Engineer: The target is the hydrogen peroxide-inducible genes activator from Bacillota.

Target sequence: MIELNQLEQLVCIAKNKTISKAAEELLISQPALSRSMQRLEDDLGVAIFDHYSNRVVLNANGEMMVERAQKILQELEQSVQAVRHFARSHLEVSIACCAPAPIWDLEPLYQQFDPSLHLTSAVIDEEQLIPELKNKTYQLVITPGKINDPEVYGNYYLHEDLYLSLPPGHHLANREKVEFEDLAGETMLLYSKIGFWQKLHDRTMPHTRFLQQDERRTFNEIVKSSLLPSFTTNLSIKREGKMDERVIVPFSNSEAHVPFYLNCLTKERTRFEPLFQYLKENRHD

Starting binder: MEKPKFIIIMKNKKDGKIYAIDGNAIVRGYNISAEEAAELLKELAEDVDIDSVDEEDGVYRVALSADILDVFKLFAAVKKEIKRRQQ

The predicted pose of the binder on its target:
């Protein structure tokens, strides 16, 4: 029977390129690791290593097995976390979004709704939101757009609008609105931790050069002194205020205006319906 | 189709990349000439290397090299000095 530790050992060999280095990392003897890999081959019924005079190398079967082992081990870890989360589910709620600002808006409202709740949050990739809701890593996810899935119950929560922030003398500052194409050839300041907004910028503004800043406080200080355009949003302005001497110009592009939906599993609708009603009554725009 | 009268070319020392900055924000934003703006950048530079200042057909080009924070400190100093002179 193939054992999980054999899968872990195989993946470690692939990472280290040699059995000797993998054995060192795993804190077992090289003969023990070799015997474990021989048992793995025996149970698979095919060779996964090729033997040369001075080394042992993964063959094509072995590379395939490594890829599959990595997926199995990841699924195991996710299953363990889901069971642990389920055991605590009435005392804890974990929330994810693909962008930071909807979480910043939601967290204080949820704490007002249920002050005794232990609330955690994360920014994760958009494509992971629904899978991680379904595997119960998160009980709530905030998605850019409505989810058409009978297992998912979602309600509109809020929208985020992208704006261009400009110094007053900039040639675009007198426009009532701009399009992404107007930024071709521009150099802009960009805060790097923007979640799904990064993919939008890459796709729609390929001729714009971005100076990225990883630290939010430093970014805000630079914008105050800058001759460069930057982005802001209605949600960032709500949280941090407008900067003095910056002109805010809306984008006309439909992609600049993102409706966010708050989702739970349909089978948990009764649990979360009071929260959804509270948010409708108490959200401030 | 606005014609630039003042362009800043920045080489960011941290990433080695070159960025074009529309200097018209200074010229129009503070109502000074491109020549005066270019001179202020030269005069107030401390941790910024001014690589060249060129004028061709009424267009000023200032090339500089620095870390980004030093460039923005320079821009802040220029803004402060312009406001002082216009009091």
């Amino acid at each position: 029977m193939i054992e999980l530790n054999q899968l872990e050992q195989l993946v470690c060999i692939a990472k280290n390129k040699t059995i000797s280095k993998a054995a060192e990392e795993l804190l077992i003897s090289q003969p023990a690791l070799s015997r474990s890999m021989q048992r793995l081959e025996d149970d698979l019924g095919v060779a996964i290593f090729d033997h040369y005079s001075n080394r042992v190398v993964l063959n094509a079967n072995g590379e395939m097995m490594v890829e599959r082992a990595q997926k199995i081990l990841q699924e195991l870890e996710q299953s363990v976390q889901a069971v642990r989360h389920f055991a605590r589910s009435h005392l804890e709620v974990s929330i994810a979004c693909c962008a930071p600002a909807p979480i910043w808006d939601l967290e204080p409202l949820y704490q007002q709704f249920d002050p005794s709740l232990h609330l955690t949050s994360a920014v994760i990739d958009e494509e992971q939101l629904i899978p991680e809701l379904k595997n119960k890593t998160y009980q709530l996810v905030i998605t850019p757009g409505k989810i058409n899935d009978p297992e998912v119950y979602g309600n509109y929560y809020l929208h985020e609008d992208l704006y261009l922030s400009l110094p007053p003398g900039h040639h675009l500052a007198n426009r009532e609105k701009v399009e992404f194409e107007d930024l071709a050839g521009e150099t802009m300041l960009l805060y790097s931790k923007i979640g799904f907004w990064q993919k939008l910028h890459d796709r729609t503004m390929p001729h714009t050069r971005f100076l990225q800043q990883d630290e939010r406080r430093t970014f805000n200080e630079i914008v105050k002194s800058s001759l460069l355009p930057s982005f802001t949003t209605n949600l960032s302005i709500k949280r941090e205020g407008k900067m003095d001497e910056r002109v805010i110009v809306p984008f006309s592009n439909s992609e600049a205006h993102v409706p966010f939906y708050l989702n739970c599993l349909t089978k948990e609708r009764t649990r979360f319906e009071p929260l959804f009603q509270y948010l409708k009554e108490n959200r401030h725009d | 189709m606005e014609k630039p009268k003042f362009i800043i070319i920045m080489k960011n020392k941290k990433d080695g990349k070159i960025y074009a900055i529309d200097g018209n924000a200074i010229v129009r934003g503070y109502n000074i000439s491109a020549e005066e703006a270019a001179e202020l950048l030269k005069e107030l530079a401390e941790d910024v290397d001014i690589d060249s200042v060129d004028e061709e057909d009424g267009v000023y080009r200032v090339a500089l090299s620095a870390d980004i924070l030093d460039v923005f400190k320079l821009f802040a100093a220029v803004k402060k000095e312009i406001k002082r002179r216009q009091q």

Analyst: All structures and binding effects here come from computation, not measurement.

Engineer: What happens to binding if we go with glutamate 2 to aspartate in the binder?

Analyst: It is predicted to be roughly unchanged, so the starting design remains the current lead. Glu2, in a loop, only grazes the target's His171, and the shorter Asp2 makes no stable contact. There seems to be little to lose here.

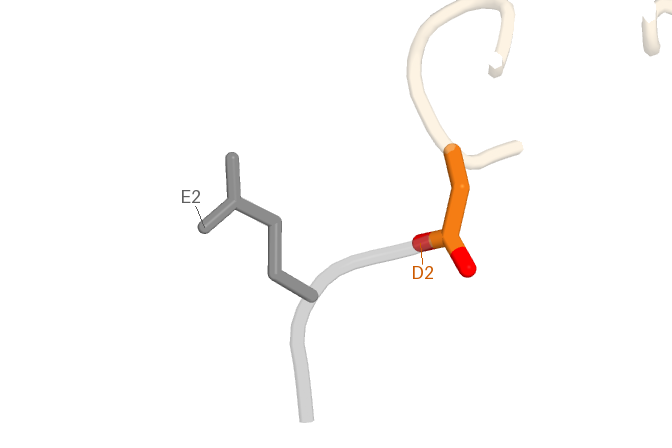
Glutamate 2 to aspartate, with the old binder overlaid on the new pose, the old side chain gray and the new orange; target residues, blue elsewhere, are too distant to appear. The close-ups each come from a single predicted structure, whose polar contacts are dashed; the discussion ignores those that don't recur across predictions.

Engineer: Suppose we change glycine 29 to glutamine. What would happen to binding?

Analyst: It would likely improve, and this candidate becomes the current lead. Gly29, in the binder's first helix, just brushes the target's Gly169, whereas glutamine has a side chain to rest against Pro168 in the same target loop, which may explain the gain. Meanwhile, binder Lys79 trades its salt bridge with target Glu245 for a hydrogen bond to the backbone of target Ser225.

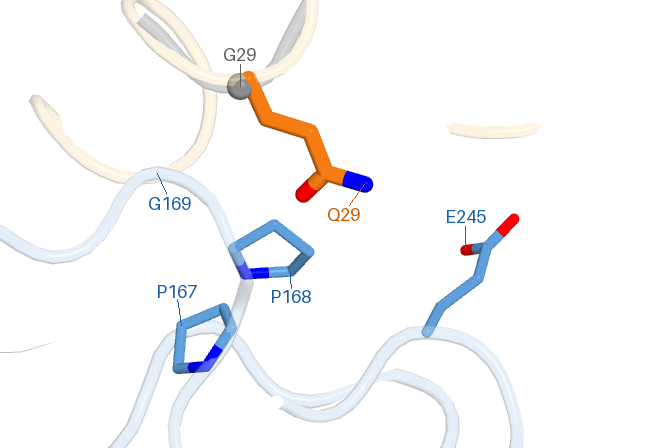
Glycine 29 to glutamine, with target Pro167, Pro168, Gly169 and Glu245.

Engineer: Would isoleucine 26 to leucine strengthen the binder's grip?

Analyst: No, predicted binding stays about where it was, and we keep Ile26. Both side chains reach from the first helix to the target's Leu227. Their similar size and nonpolar character probably let either do the job.

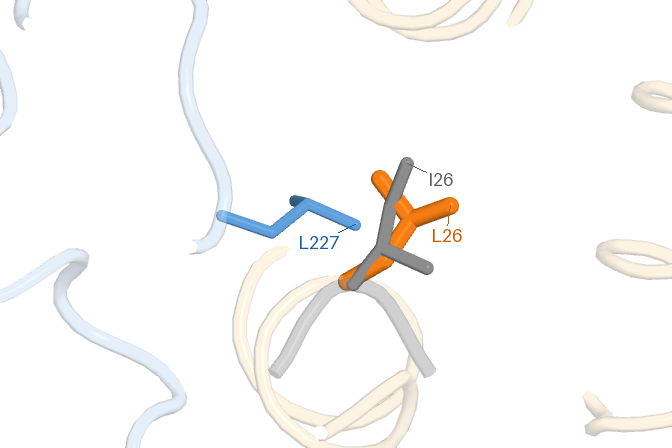
Isoleucine 26 to leucine, beside target Leu227.

Engineer: What happens if we go with alanine 25 to valine?

Analyst: Predicted binding improves, so Val25 joins Gln29 in the current lead. Ala25, also in the first helix, lies against the target's Pro167 and Gly169. Valine keeps both and adds His170 and Leu227, suggesting that its extra methyl groups fill spare room between the target's loops.

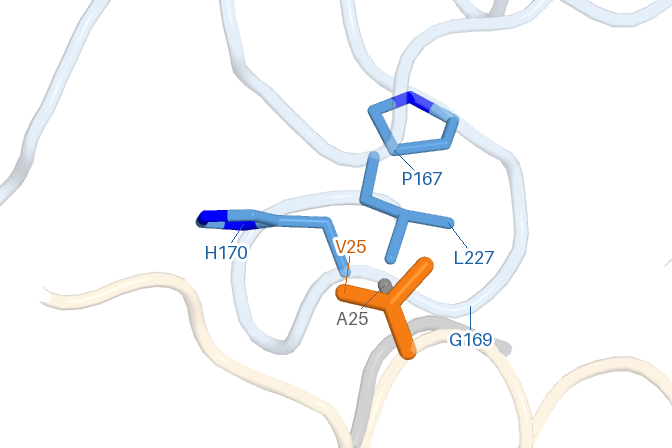
Alanine 25 to valine, with target Pro167, Gly169, His170 and Leu227.

Engineer: Suppose we introduce glutamine 29 to proline. How would binding respond?

Analyst: It would probably weaken, so Gln29 stays. Proline meets the target's Gly169 instead of Pro168. Binder Ile21 also loses contact with target Leu227, and binder Phe72 with target Leu189. Proline cannot donate a backbone hydrogen bond, so it may disturb the helix and shift the wider fit.

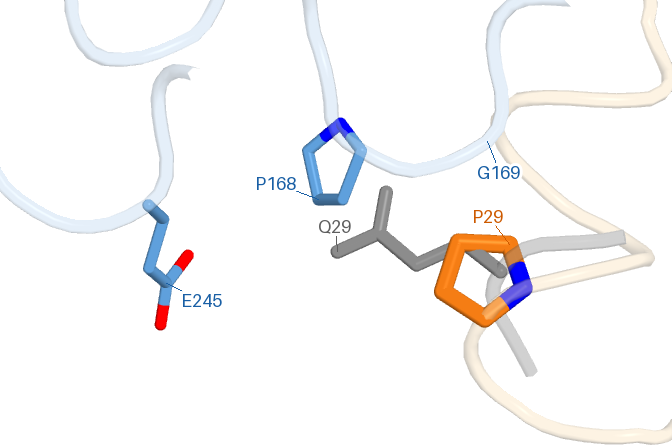
Glutamine 29 to proline, with target Pro168, Gly169 and Glu245.

Engineer: Would glutamine 29 to aspartate tighten the grip?

Analyst: No, the computed grip is far weaker, and the replacement is dropped. Gln29 leans on target Pro168, but this candidate cannot be placed reliably, so its contacts are unknown. A shorter, negatively charged side chain may be a poor match near the target's Glu245.

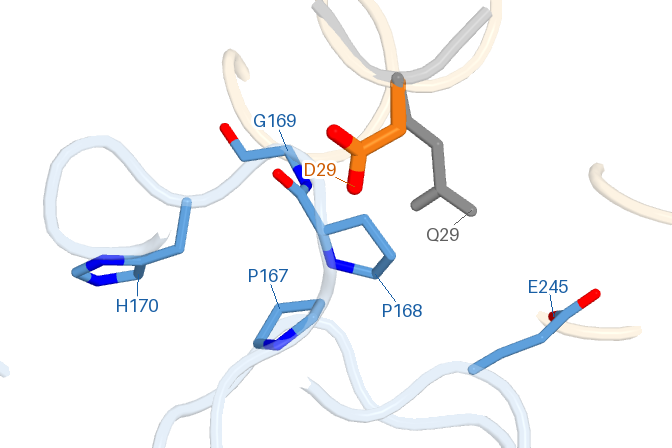
Glutamine 29 to aspartate, overlaid on the earlier pose, with target Pro167, Pro168, Gly169, His170 and Glu245.

Engineer: What happens to binding with aspartate 22 to serine?

Analyst: It is predicted to get much weaker, so we keep Asp22. That residue, in the binder's second strand, only skims the target's His171, yet with serine no dependable binding arrangement emerges. So faint a contact does not explain so large a loss.

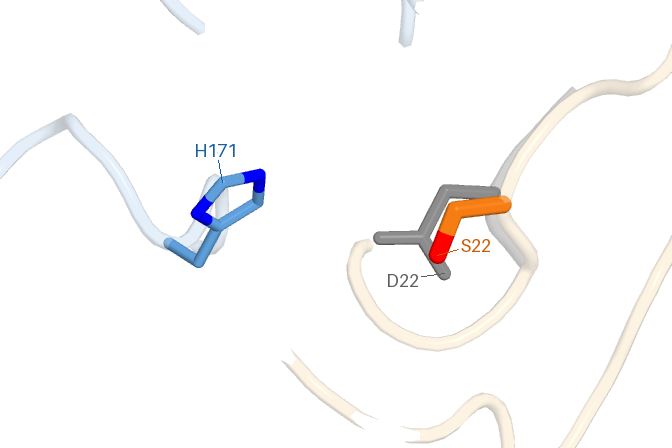
Aspartate 22 to serine, near target His171.

Engineer: Suppose we change isoleucine 21 to leucine. What would that do?

Analyst: Binding would likely weaken sharply, and Ile21 stays. From the second strand, isoleucine nestles against the target's Leu227 and Leu228. Leucine keeps Leu228 but exchanges Leu227 for Thr187. Elsewhere, binder Arg28 loses contact with target His171, while binder Lys79 regains its salt bridge to target Glu245. The two side chains are equal in size, so shape probably matters here.

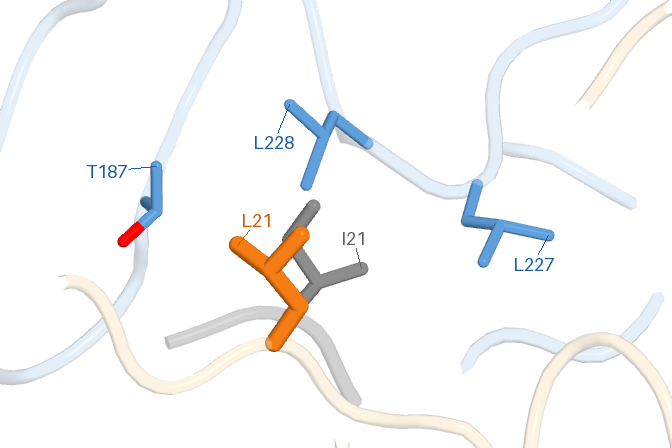
Isoleucine 21 to leucine, with target Thr187, Leu227 and Leu228.

Engineer: Would tyrosine 19 to tryptophan strengthen the hold on the target?

Analyst: Yes, it strengthens predicted binding, and the current lead now carries Trp19, Val25 and Gln29. Tyr19, in the second strand, covers the target's Thr187 and Leu211. Tryptophan retains those and reaches Arg209 and Phe210 too. Its broader ring system plausibly buries more of the surface of these target strands.

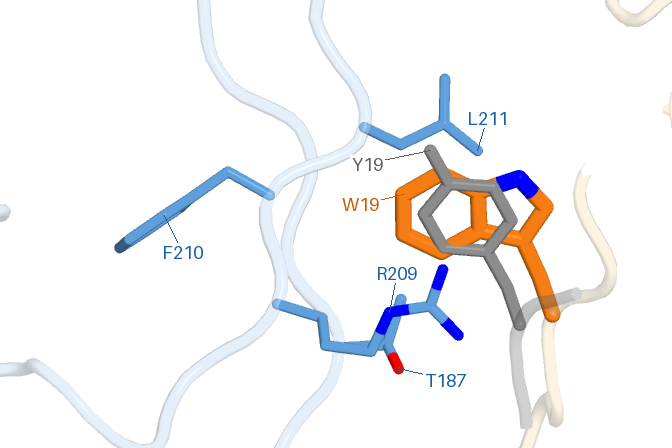
Tyrosine 19 to tryptophan, with target Thr187, Arg209, Phe210 and Leu211.

Engineer: What happens if we go with tryptophan 19 to glutamine?

Analyst: Modelled binding gets far weaker, so Trp19 is retained. Tryptophan spans target Thr187 and Arg209 through Leu211, while the glutamine candidate has no trustworthy placement. Taken with tyrosine, this suggests the site favors a wide aromatic face, which a flexible polar side chain cannot supply.

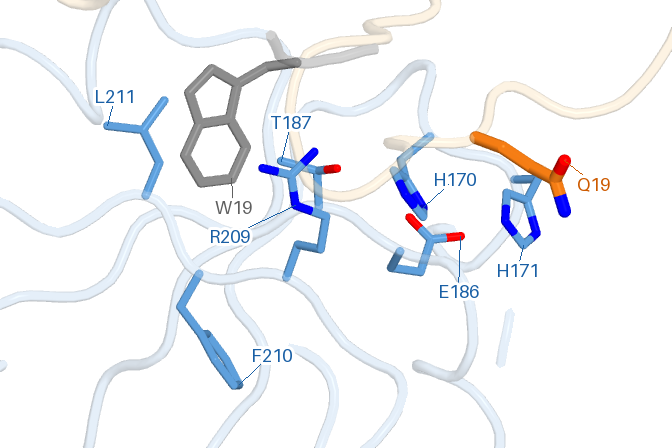
Tryptophan 19 to glutamine, overlaid on the earlier pose, with target residues including Thr187, Arg209, Phe210 and Leu211.

Engineer: Suppose valine 25 to phenylalanine is introduced. What would happen to binding?

Analyst: It would probably fall steeply, so we keep Val25. Valine fits among the target's Pro167, Gly169, His170 and Leu227, but with phenylalanine the binder's position becomes uncertain. The likely reading is a small hollow that alanine underfills and phenylalanine overcrowds.

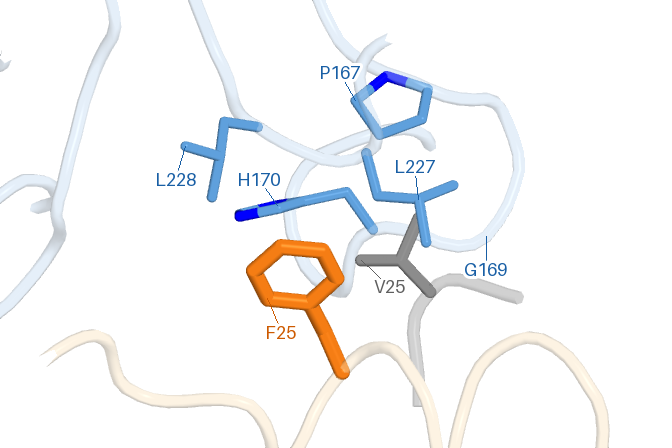
Valine 25 to phenylalanine, with target Pro167, Gly169, His170, Leu227 and Leu228.

Engineer: Would glutamine 29 to tyrosine make the grip stronger?

Analyst: No, it is expected to weaken the grip greatly, and the current lead is unchanged. Tyrosine touches the target's Pro168 just as glutamine does, so the contacts leave the loss unexplained. Its rigid ring may be harder to accommodate beside that loop.

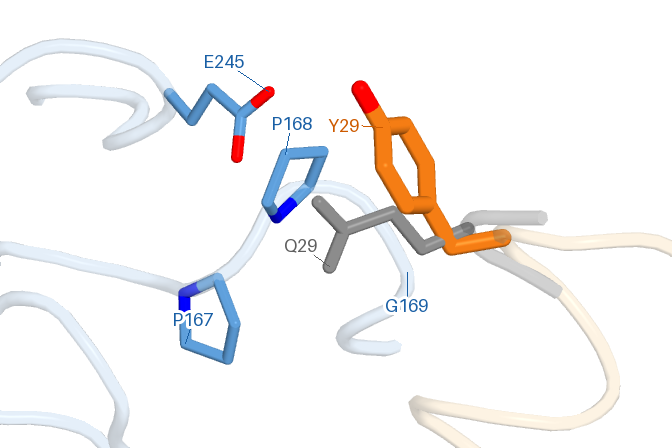
Glutamine 29 to tyrosine, with target Pro167, Pro168, Gly169 and Glu245.

Engineer: What happens to binding with isoleucine 21 to methionine?

Analyst: It weakens in the prediction, so Ile21 stays. Methionine holds on to the target's Leu228 but loses Leu227, as leucine does. Isoleucine's branch close to the backbone may be what lets it engage both.

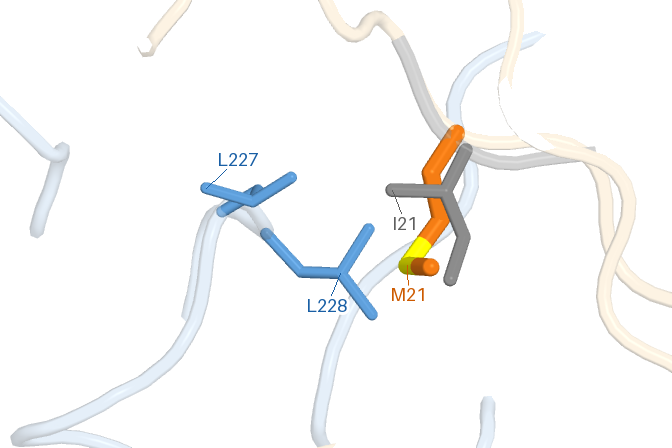
Isoleucine 21 to methionine, with target Leu227 and Leu228.

Engineer: Suppose we change arginine 28 to alanine. How would binding fare?

Analyst: It would likely be much weaker, and we keep Arg28. From the first helix, arginine lies against the target's Gly169 and hydrogen-bonds to its backbone. The alanine candidate yields no reliable complex, perhaps because a methyl group cannot provide that anchor.

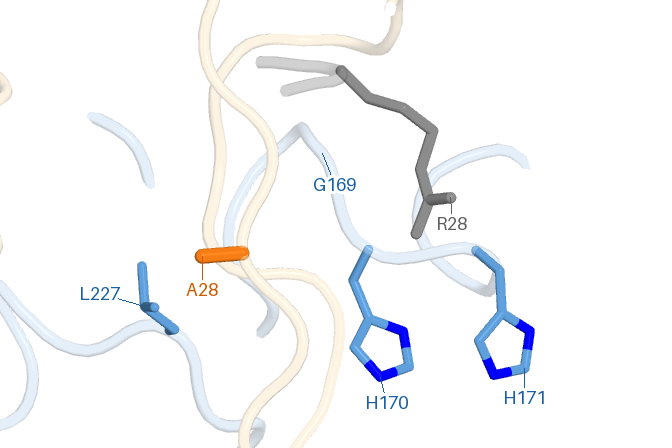
Arginine 28 to alanine, overlaid on the earlier pose, with target Gly169, His170, His171 and Leu227.

Engineer: Which design comes out best overall?

Analyst: The one combining glycine 29 to glutamine, alanine 25 to valine and tyrosine 19 to tryptophan. It is predicted to bind far better than the start, with a confidently modelled interface.

Its sequence: MEKPKFIIIMKNKKDGKIWAIDGNVIVRQYNISAEEAAELLKELAEDVDIDSVDEEDGVYRVALSADILDVFKLFAAVKKEIKRRQQ

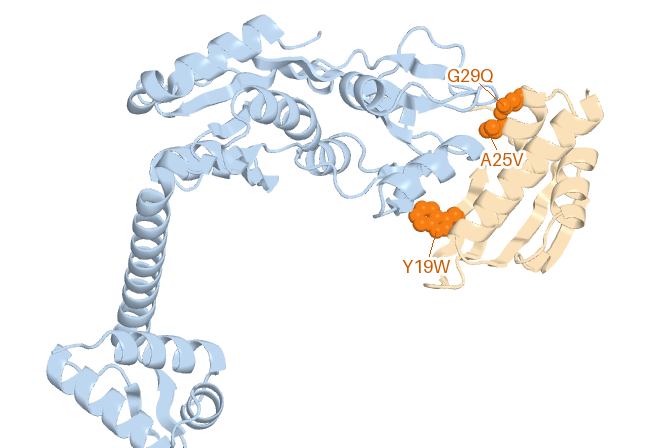
The final complex, with the target pale blue, the binder pale orange and the side chains that differ from the start as orange spheres.

Engineer: What does this target want from a binder?

Analyst: On the binder's second strand, the predictions favor a broad aromatic at position 19, over target Thr187 and Arg209 through Leu211, and isoleucine at 21, against target Leu227 and Leu228. Binder Ile18 and Ala20 add backbone hydrogen bonds to target Arg209 and Thr187.

In the first helix, they favor compact valine at 25, arginine at 28 and glutamine at 29, along the target loop from Pro167 to His170. Position 26 accepts isoleucine or leucine against target Leu227.

The third helix is untested by replacements. In the model, its nonpolar Ile68, Leu69, Phe72 and Phe75 cover a target patch including Leu189, Leu211, Ile222 and Leu227. Its Lys79 hydrogen-bonds to the backbone of target Ser225 and Ser226, and its Lys83 pairs with target Glu245.

In the binder, the predictions disfavor glutamine at 19, leucine or methionine at 21, serine at 22, phenylalanine at 25, alanine at 28, and proline, aspartate or tyrosine at 29. Added bulk appears to help only where its shape suits the target's surface.